The starting design is a 94-residue minibinder against a barstar (barnase inhibitor) domain-containing protein from Streptomyces.

Starting design: SLEEIFEKFGLTEEQYEKFLEIDLEVKEEVIEEAYRRAREEGDPSNEIRLEVDAFLKKFKKKARKYFKKEGFSEKELEELFRDFREFLEEVARR

Target: MSNATWWERNEEEVRVVPIDSTLSVARALPPTGLIYSARMRGQEMNDSEGVFTQFHEALRLPGHFGWNWNALRDCLTDLRWISAKHFLLTIDDADAVLSESAEEREILFRTLNDAVKFWAEQPELPGQEKITFQAVLLCPPDAASASWAG

The two are predicted to dock like this:
Amino acid sequence: MSNATWWERNEEEVRVVPIDSTLSVARALPPTGLIYSARMRGQEMNDSEGVFTQFHEALRLPGHFGWNWNALRDCLTDLRWISAKHFLLTIDDADAVLSESAEEREILFRTLNDAVKFWAEQPELPGQEKITFQAVLLCPPDAASASWAG
Amino acid sequence: SLEEIFEKFGLTEEQYEKFLEIDLEVKEEVIEEAYRRAREEGDPSNEIRLEVDAFLKKFKKKARKYFKKEGFSEKELEELFRDFREFLEEVARR
């Protein structure tokens, strides 16, 4: 509803935002803390190989990454090789992502939502830092946010 | 929470929205500066640390200008900023 308080809410799903700037990204961030910002280029994600490559580079996926959807899900629910408390994954030009495969788009969307939900459901334990994890798909204002609406 | 702070100081809806607008402006400046530094230095690091003191310093400068016009005394502003600092420190710890 209000974009001004995104970061304060524990969002349990991927956000699809009709925007072409960092302004929407900033709304997803806490005002303070250590943030890992993984920005991916949707223009480079036409097929699954491109998707896995962008994630591999942006999140520095470990050498045992299996280059498949299950492996990606496992990595997104692990993240322990990166020292940060707040993860923000941003995909630019999301209308270009897997544009010729609705099936794979749905798999990617579900994979991201599963990760967001996984981290949102982790308990806050005394003396242990809770990871926050958000994913934002940036679409041109006039075209593509509806294509990701589930 | 921010809502508890807003209620304590009796912020109107317009003042509340302006507070959040200033918060967003400061975050945008910090993030843009971090990206610019990475580009200029060839640094591939995606790690961004938003420090409480640095954030609050930028925030206070913008907020003081607005809230003084809205009738807040310097004493009221210092109390607001103290509560906001405590909020920011809690967020930074989590």
């Amino acid at each position: 509803m209000s974009n001004a308080t995104w970061w304060e809410r524990n969002e349990e799903e991927v956000r699809v935002v009709p925007i072409d700037s960092t302004l929407s990204v900033a709304r997803a961030l806490p005002p303070t803390g250590l943030i890992y910002s993984a920005r991916m280029r949707g223009q480079e994600m036409n097929d699954s190989e491109g998707v896995f490559t962008q994630f591999h580079e942006a999140l520095r996926l470990p050498g045992h990454f299996g280059w498949n959807w299950n492996a990606l899900r496992d990595c997104l629910t692990d993240l322990r090789w990166i020292s940060a408390k707040h993860f923000l994954l941003t995909i630019d030009d999301a209308d270009a992502v897997l544009s010729e495969s609705a099936e794979e788009r749905e798999i990617l969307f579900r994979t991201l939502n599963d990760a967001v939900k996984f981290w949102a459901e982790q308990p806050e334990l005394p003396g242990q830092e809770k990871i926050t994890f958000q994913a934002v798909l940036l679409c041109p204002p006039d075209a593509a946010s509806a294509s990701w609406a589930g | 929470s921010l809502e508890e702070i807003f209620e304590k100081f009796g912020l109107t809806e317009e003042q509340y929205e302006k507070f959040l607008e200033i918060d967003l402006e400061v975050k945008e400046e910090v993030i843009e500066e971090a990206y610019r530094r990475a580009r200029e230095e060839g640094d591939p690091s995606n790690e961004i640390r938003l420090e409480v003191d640095a954030f609050l310093k930028k925030f206070k400068k913008k907020a003081r200008k607005y809230f003084k016009k809205e009738g807040f005394s310097e004493k009221e502003l210092e109390e607001l900023f103290r509560d906001f600092r405590e909020f920011l420190e809690e967020v930074a710890r989590r």

All structures and binding outcomes here are computed, not measured. Binder residues Asn46, Ile48 and Leu50, in and around a short strand, pair backbone to backbone with target Ser37, Ile35 and Gly33. The binder's second helix lies against target Ala26, Arg27, Leu29 and Pro31, while its fourth reaches target Trp7, Pro31, Thr32 and Lys85. Each mutant is built on, and compared with, the best design so far, called the template.

## Mutant 1

Q: The binder's terminal Arg94 forms a backbone hydrogen bond with target Lys85. Is complex formation favoured or disfavoured by Arg94→Ser?

A: Neither; predicted binding is about the same, and the template stays. Serine keeps the bond, which presumably needs no particular side chain.

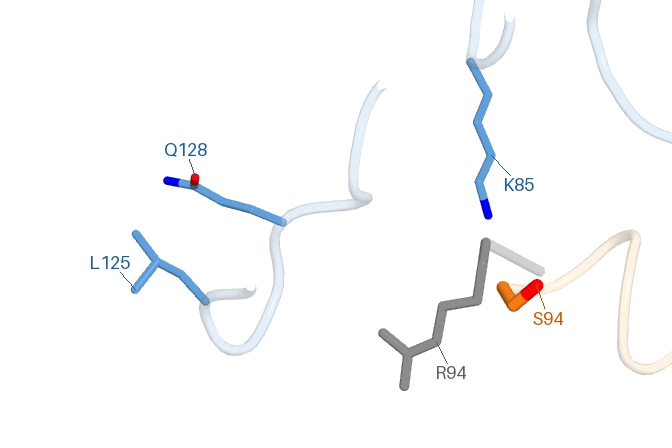
Arg94→Ser, with the old side chain gray, the new one orange, and target Lys85, Leu125 and Gln128 blue. Here and below, any dashes link polar atoms that lie close in one sampled model; the description keeps to bonds found in a majority of the models.

## Mutant 2

Q: Tyr35, in the binder's second helix, hydrogen-bonds to target Ser37. How does Tyr35→Lys rate as a modification?

A: Highly beneficial, by prediction, and it becomes the template. Lysine only grazes Ser37, but binder Ile31 shifts from target Ala26 and Leu29 to Ile35, and the helix gains contact with target Ser24 and Pro30. Removing the bulky ring may let the helix settle better.

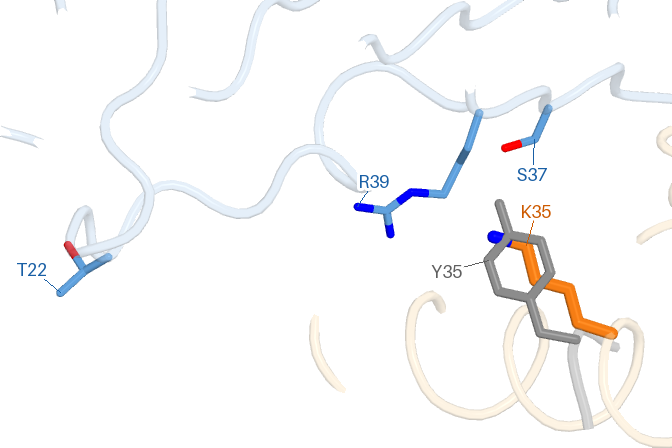
Tyr35→Lys beside target Thr22, Ser37 and Arg39.

## Mutant 3

Q: Binder Asp23, in the second helix, grazes target Pro31; Glu47, on the binder's strand, touches target Tyr36 and forms a salt bridge with Arg60. Will the target be bound less tightly after Asp23→Tyr/Glu47→Leu?

A: No, about equally tightly in the model, so neither is kept. Tyrosine meets target Ala4 and Pro31, and leucine meets target Leu34 and Tyr36. Added nonpolar contact may offset the lost salt bridge, though the two effects cannot be separated.

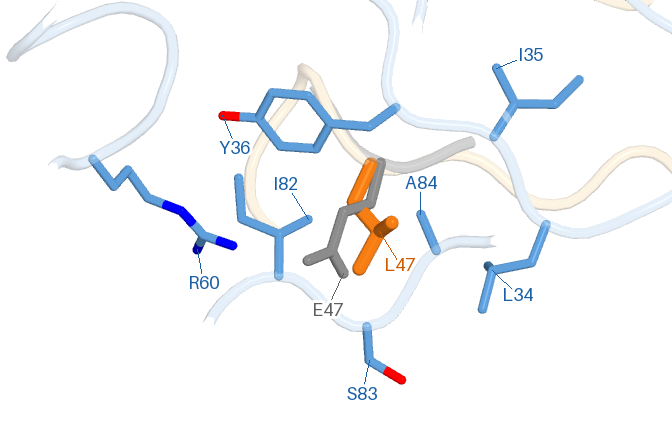
Glu47→Leu among target Leu34, Tyr36, Arg60 and Ala84.

## Mutant 4

Q: Phe87, in the binder's fourth helix, rests against target Trp7. What verdict describes the binding consequence of Phe87→Trp?

A: Decline. The predicted loss is large, so phenylalanine stays. Tryptophan retains target Trp7 and adds Glu8, so its contacts do not explain the result; perhaps the larger ring fits awkwardly.

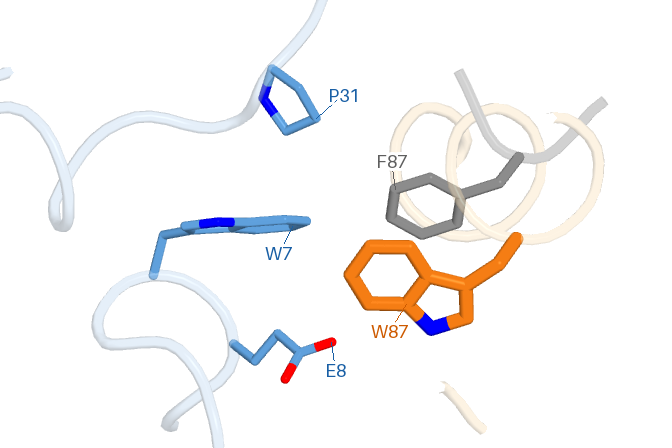
Phe87→Trp with target Trp7, Glu8 and Pro31.

## Mutant 5

Q: Lys27, in the binder's second helix, hydrogen-bonds to the backbone of target Ala26 and Leu29 and lies along Pro30 and Pro31. Does Lys27→Ala improve binding?

A: No, it makes predicted binding far worse and is dropped. The binder can no longer be placed reliably. Alanine probably fails because it has neither the reach nor the amine to engage those backbone carbonyls.

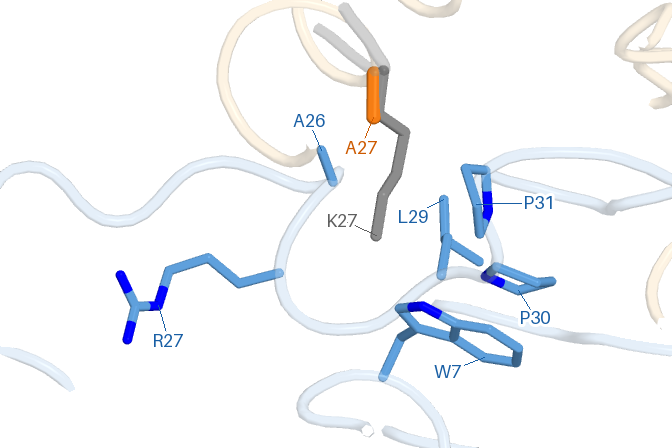
Lys27→Ala facing target Ala26, Leu29, Pro30 and Pro31.

## Mutant 6

Q: Glu51, in the loop after the binder's strand, only brushes target Thr32. Before Glu51→Ser goes on the order sheet, does it hurt binding?

A: Yes, modelled binding suffers, and glutamate stays. Serine brushes Thr32 too, while binder contacts with target Pro30 and Lys85 are lost elsewhere. Nothing local explains the decline.

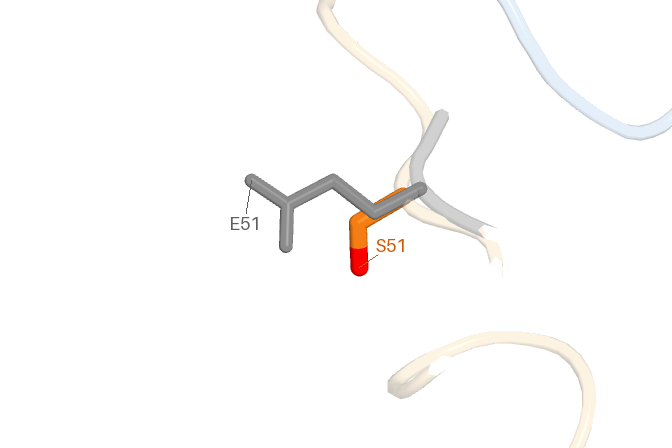
Glu51→Ser, with no target residue close enough to draw.

## Mutant 7

Q: Glu13, in the binder's second helix, has no steady target contact, while binder Glu47 engages target Tyr36 and Arg60. Is complex formation favoured or disfavoured by Glu13→Asp/Glu47→Asp?

A: Strongly disfavoured, by prediction, and both are discarded. No dependable bound arrangement emerges. A shorter acid at 47 might miss Arg60, and aspartate generally suits helices and strands less well than glutamate, but neither substitution can be blamed alone.

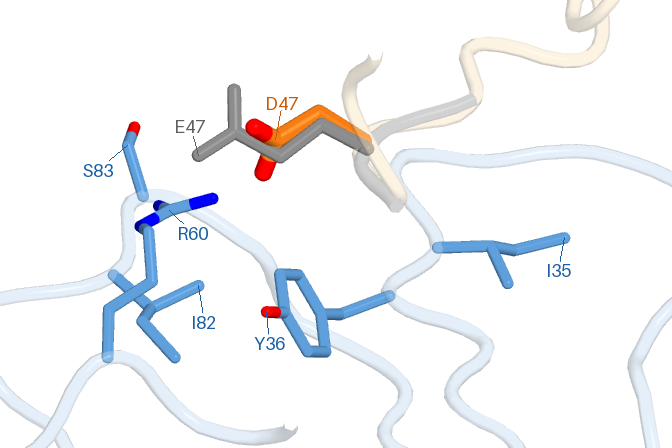
Glu47→Asp near target Ile35, Tyr36 and Arg60.

## Mutant 8

Q: Binder Lys27 still bonds to the backbone of target Ala26 and Leu29. How does Lys27→Val rate as a modification?

A: Very harmful, the model suggests, so lysine remains. As with alanine, the binder's placement becomes uncertain. A little more nonpolar bulk apparently cannot replace lysine's hydrogen bonds.

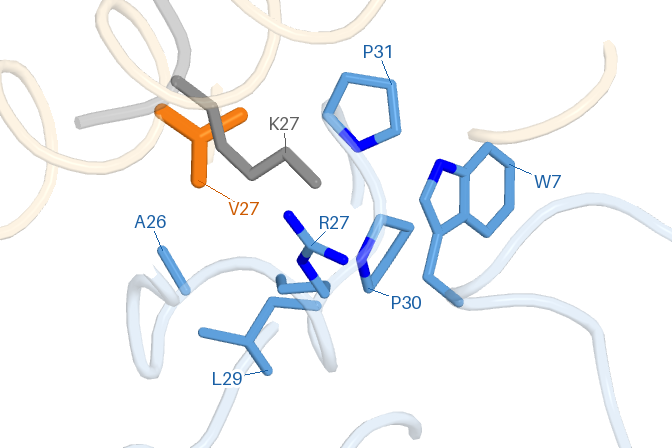
Lys27→Val facing target Ala26, Leu29, Pro30 and Pro31.

## Mutant 9

Q: Leu2, in the binder's first helix, makes no lasting contact with the target. Will the target be bound less tightly after Leu2→Phe?

A: No, it is expected to be bound about as tightly, and the template stands. The ring reaches target Thr5, Trp7 and Glu8, but this extra contact seems to be worth little.

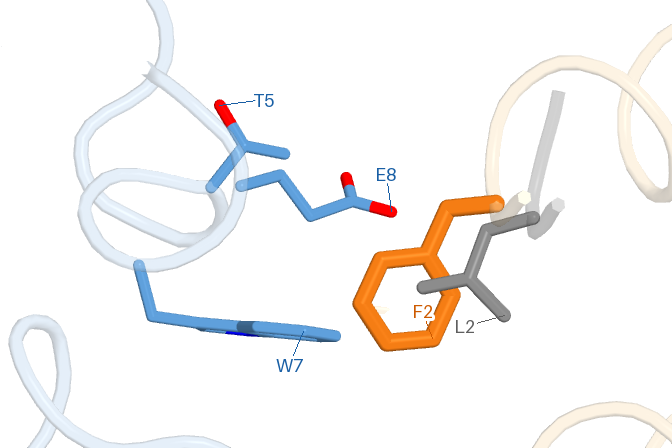
Leu2→Phe beside target Thr5, Trp7 and Glu8.

## Mutant 10

Q: Ala92, in the binder's fourth helix, makes a backbone hydrogen bond with target Thr32. What does Ala92→Glu mean for binding?

A: Decline. The computed drop is steep, and alanine is retained. The model finds no convincing complex, plausibly because a long, charged side chain lacks room and water so near the target's loop.

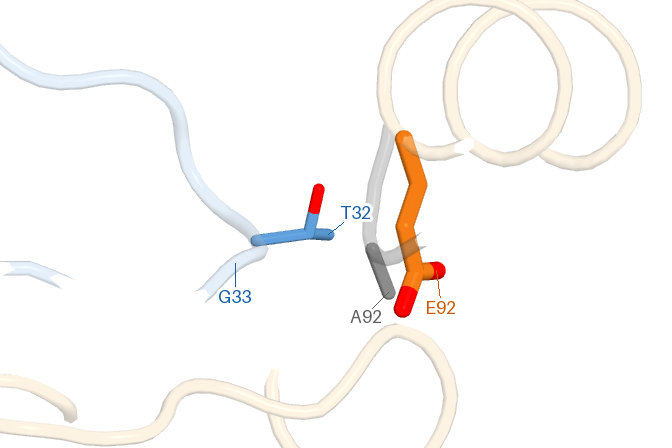
Ala92→Glu next to target Thr32 and Gly33.

## Mutant 11

Q: Pro44, in the loop before the binder's strand, has no consistent partner on the target. Does Pro44→Asp improve binding?

A: Yes, predicted binding improves, and this becomes the template. Aspartate forms a salt bridge with target Arg60, the likely source of the gain. Binder Leu20 also regains contact with target Ala4.

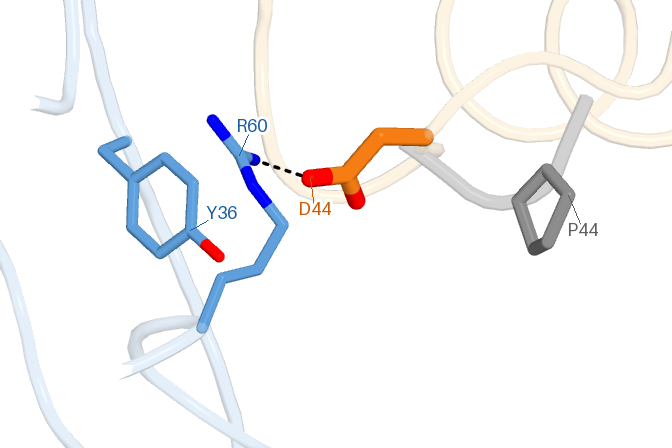
Pro44→Asp with target Tyr36 and Arg60.

## Mutant 12

Q: Phe55, in the binder's third helix, sits against target Pro31. Before Phe55→Tyr is ordered, does it hurt binding?

A: Yes, computed binding suffers, so phenylalanine stays. Tyrosine still meets Pro31, but binder Lys27 loses packing against target Leu29 and Pro30, and binder Ile31 leaves target Ile35. Accommodating the hydroxyl may nudge the second helix away.

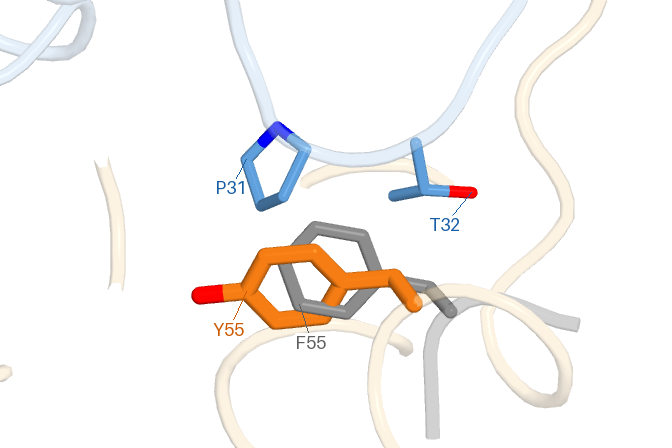
Phe55→Tyr against target Pro31 and Thr32.

## Mutant 13

Q: Binder Asp23 skims target Pro31, and binder Glu47 contacts target Tyr36 and Arg60. Is complex formation favoured or disfavoured by Asp23→Glu/Glu47→Leu?

A: Favoured, by prediction, and both enter the template. Glu23 still only skims Pro31, while Leu47 nestles among target Leu34, Tyr36 and Ala84. With binder Asp44 now available to pair with Arg60, losing the acid at 47 may cost less than in mutant 3. Position 23 also differs, however, so leucine cannot take sole credit.

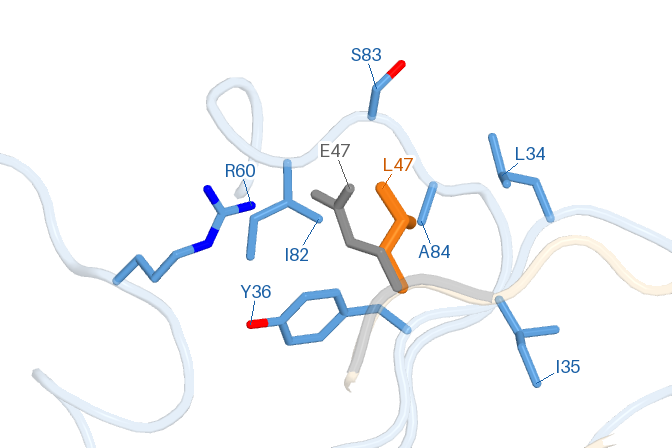
Glu47→Leu surrounded by target Leu34, Tyr36, Arg60 and Ala84.

## Mutant 14

Q: Binder Lys27 holds the backbone of target Ala26 and Leu29, and Val91, in the binder's fourth helix, touches target Trp7. How does Lys27→Arg/Val91→Leu rate?

A: Very harmful to predicted binding, and neither is adopted. Arginine keeps both hydrogen bonds and adds one to the backbone of target Arg27, while leucine adds target Pro31. Yet the second helix loses contacts with target Ser24, Ile35 and Ser37. Either larger side chain could be wedging it out of place.

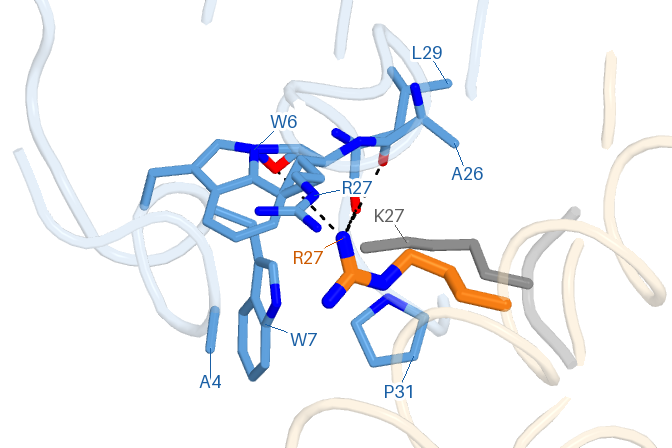
Lys27→Arg near target Trp7, Ala26, Arg27, Leu29 and Pro31.

## Mutant 15

Q: At the end of the binder's strand, Arg49 touches target Leu34, and neighbouring binder Leu50 touches target Pro31, Thr32 and Ile35. Will the target be bound less tightly after Arg49→Phe/Leu50→Ile?

A: No, about equally tightly by computation, leaving the template unchanged. Phenylalanine adds target Gly33; isoleucine loses Ile35 but keeps the backbone pairing. Binder Arg94 also gains a salt bridge with target Glu8. The gains and losses may cancel.

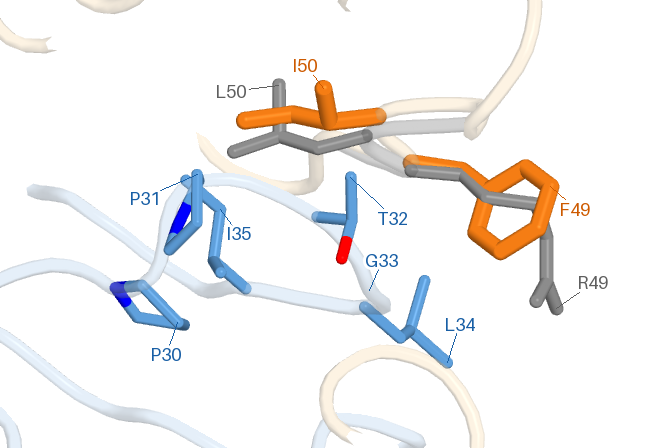
Arg49→Phe/Leu50→Ile along target Pro30 to Ile35.

## Mutant 16

Q: Binder Asn46, just before the strand, pairs with the backbone of target Ser37 and touches Tyr36 and Ala38. What verdict describes the binding consequence of Asn46→Arg?

A: None. Predicted binding hardly moves, and asparagine stays. Arginine keeps those contacts and adds hydrogen bonds to target Tyr36 and the backbone of Glu57 and Ala58. Repulsion from nearby target Arg60 may erase the benefit.

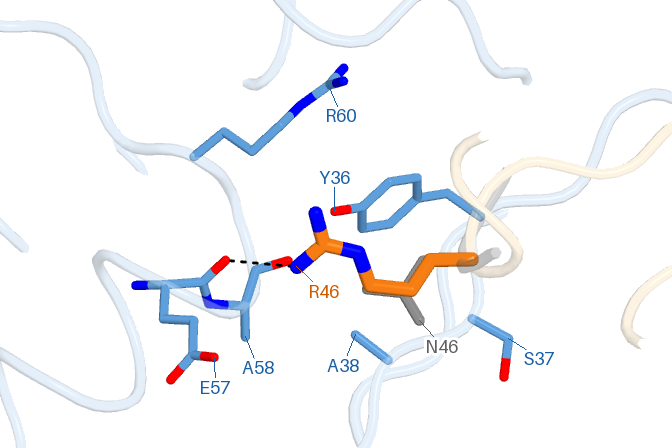
Asn46→Arg among target Tyr36, Ser37, Glu57, Ala58 and Arg60.

## Mutant 17

Q: Asp44, in the binder's loop, forms a salt bridge with target Arg60. Does Asp44→Pro improve binding?

A: No, it worsens predicted binding, so aspartate remains. Proline again finds no steady contact, supporting the inference that the salt bridge helps.

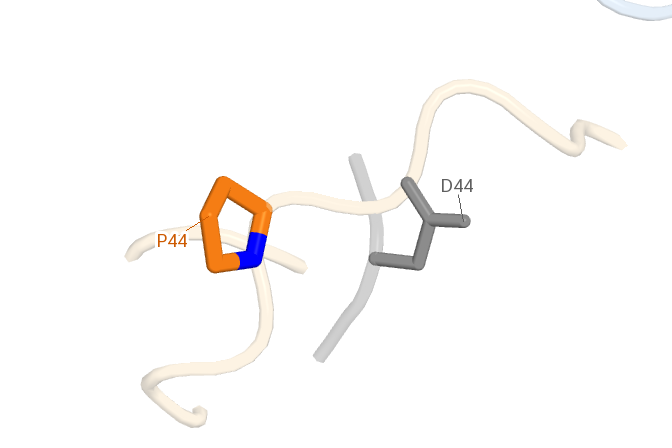
Asp44→Pro, with the old binder laid onto the new pose and no target residue close enough to draw.

## What the target favours

The best design is mutant 13, which carries Asp23→Glu/Tyr35→Lys/Pro44→Asp/Glu47→Leu and is predicted to bind far better than the start.

Final design: SLEEIFEKFGLTEEQYEKFLEIELEVKEEVIEEAKRRAREEGDDSNLIRLEVDAFLKKFKKKARKYFKKEGFSEKELEELFRDFREFLEEVARR

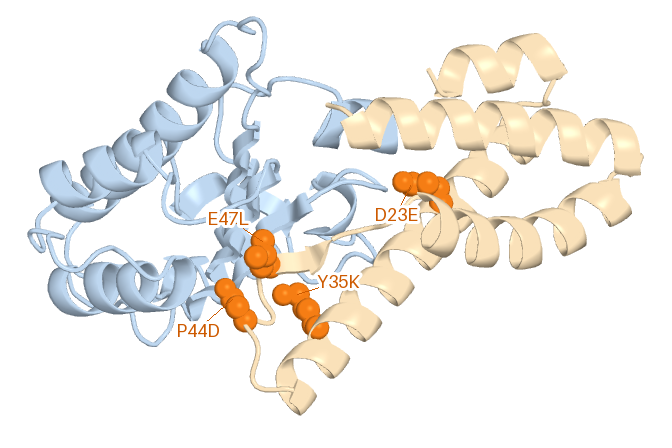
The final complex, with the target pale blue, the binder pale orange and side chains that differ from the start as orange spheres.

The predictions favour a binder whose residues 46 to 50 pair with the backbone of target Gly33 to Ser37, while nonpolar binder residues Leu50, Val52, Phe55 and Leu88 surround target Pro31 and Thr32. On the binder's second helix, they favour lysine at 27 to reach the target's backbone, and lysine over tyrosine at 35. An aspartate at binder position 44 suits target Arg60. With that in place, binder Leu47 against target Leu34, Tyr36 and Ala84 is favoured, at least alongside binder Glu23.

The predictions argue against short side chains at binder position 27, serine at 51, glutamate replacing the small Ala92, and enlarging Phe55 or Phe87. The pairs Lys27→Arg/Val91→Leu and Glu13→Asp/Glu47→Asp are also disfavoured. Extra contacts alone, as at binder positions 2 and 46, need not strengthen predicted binding.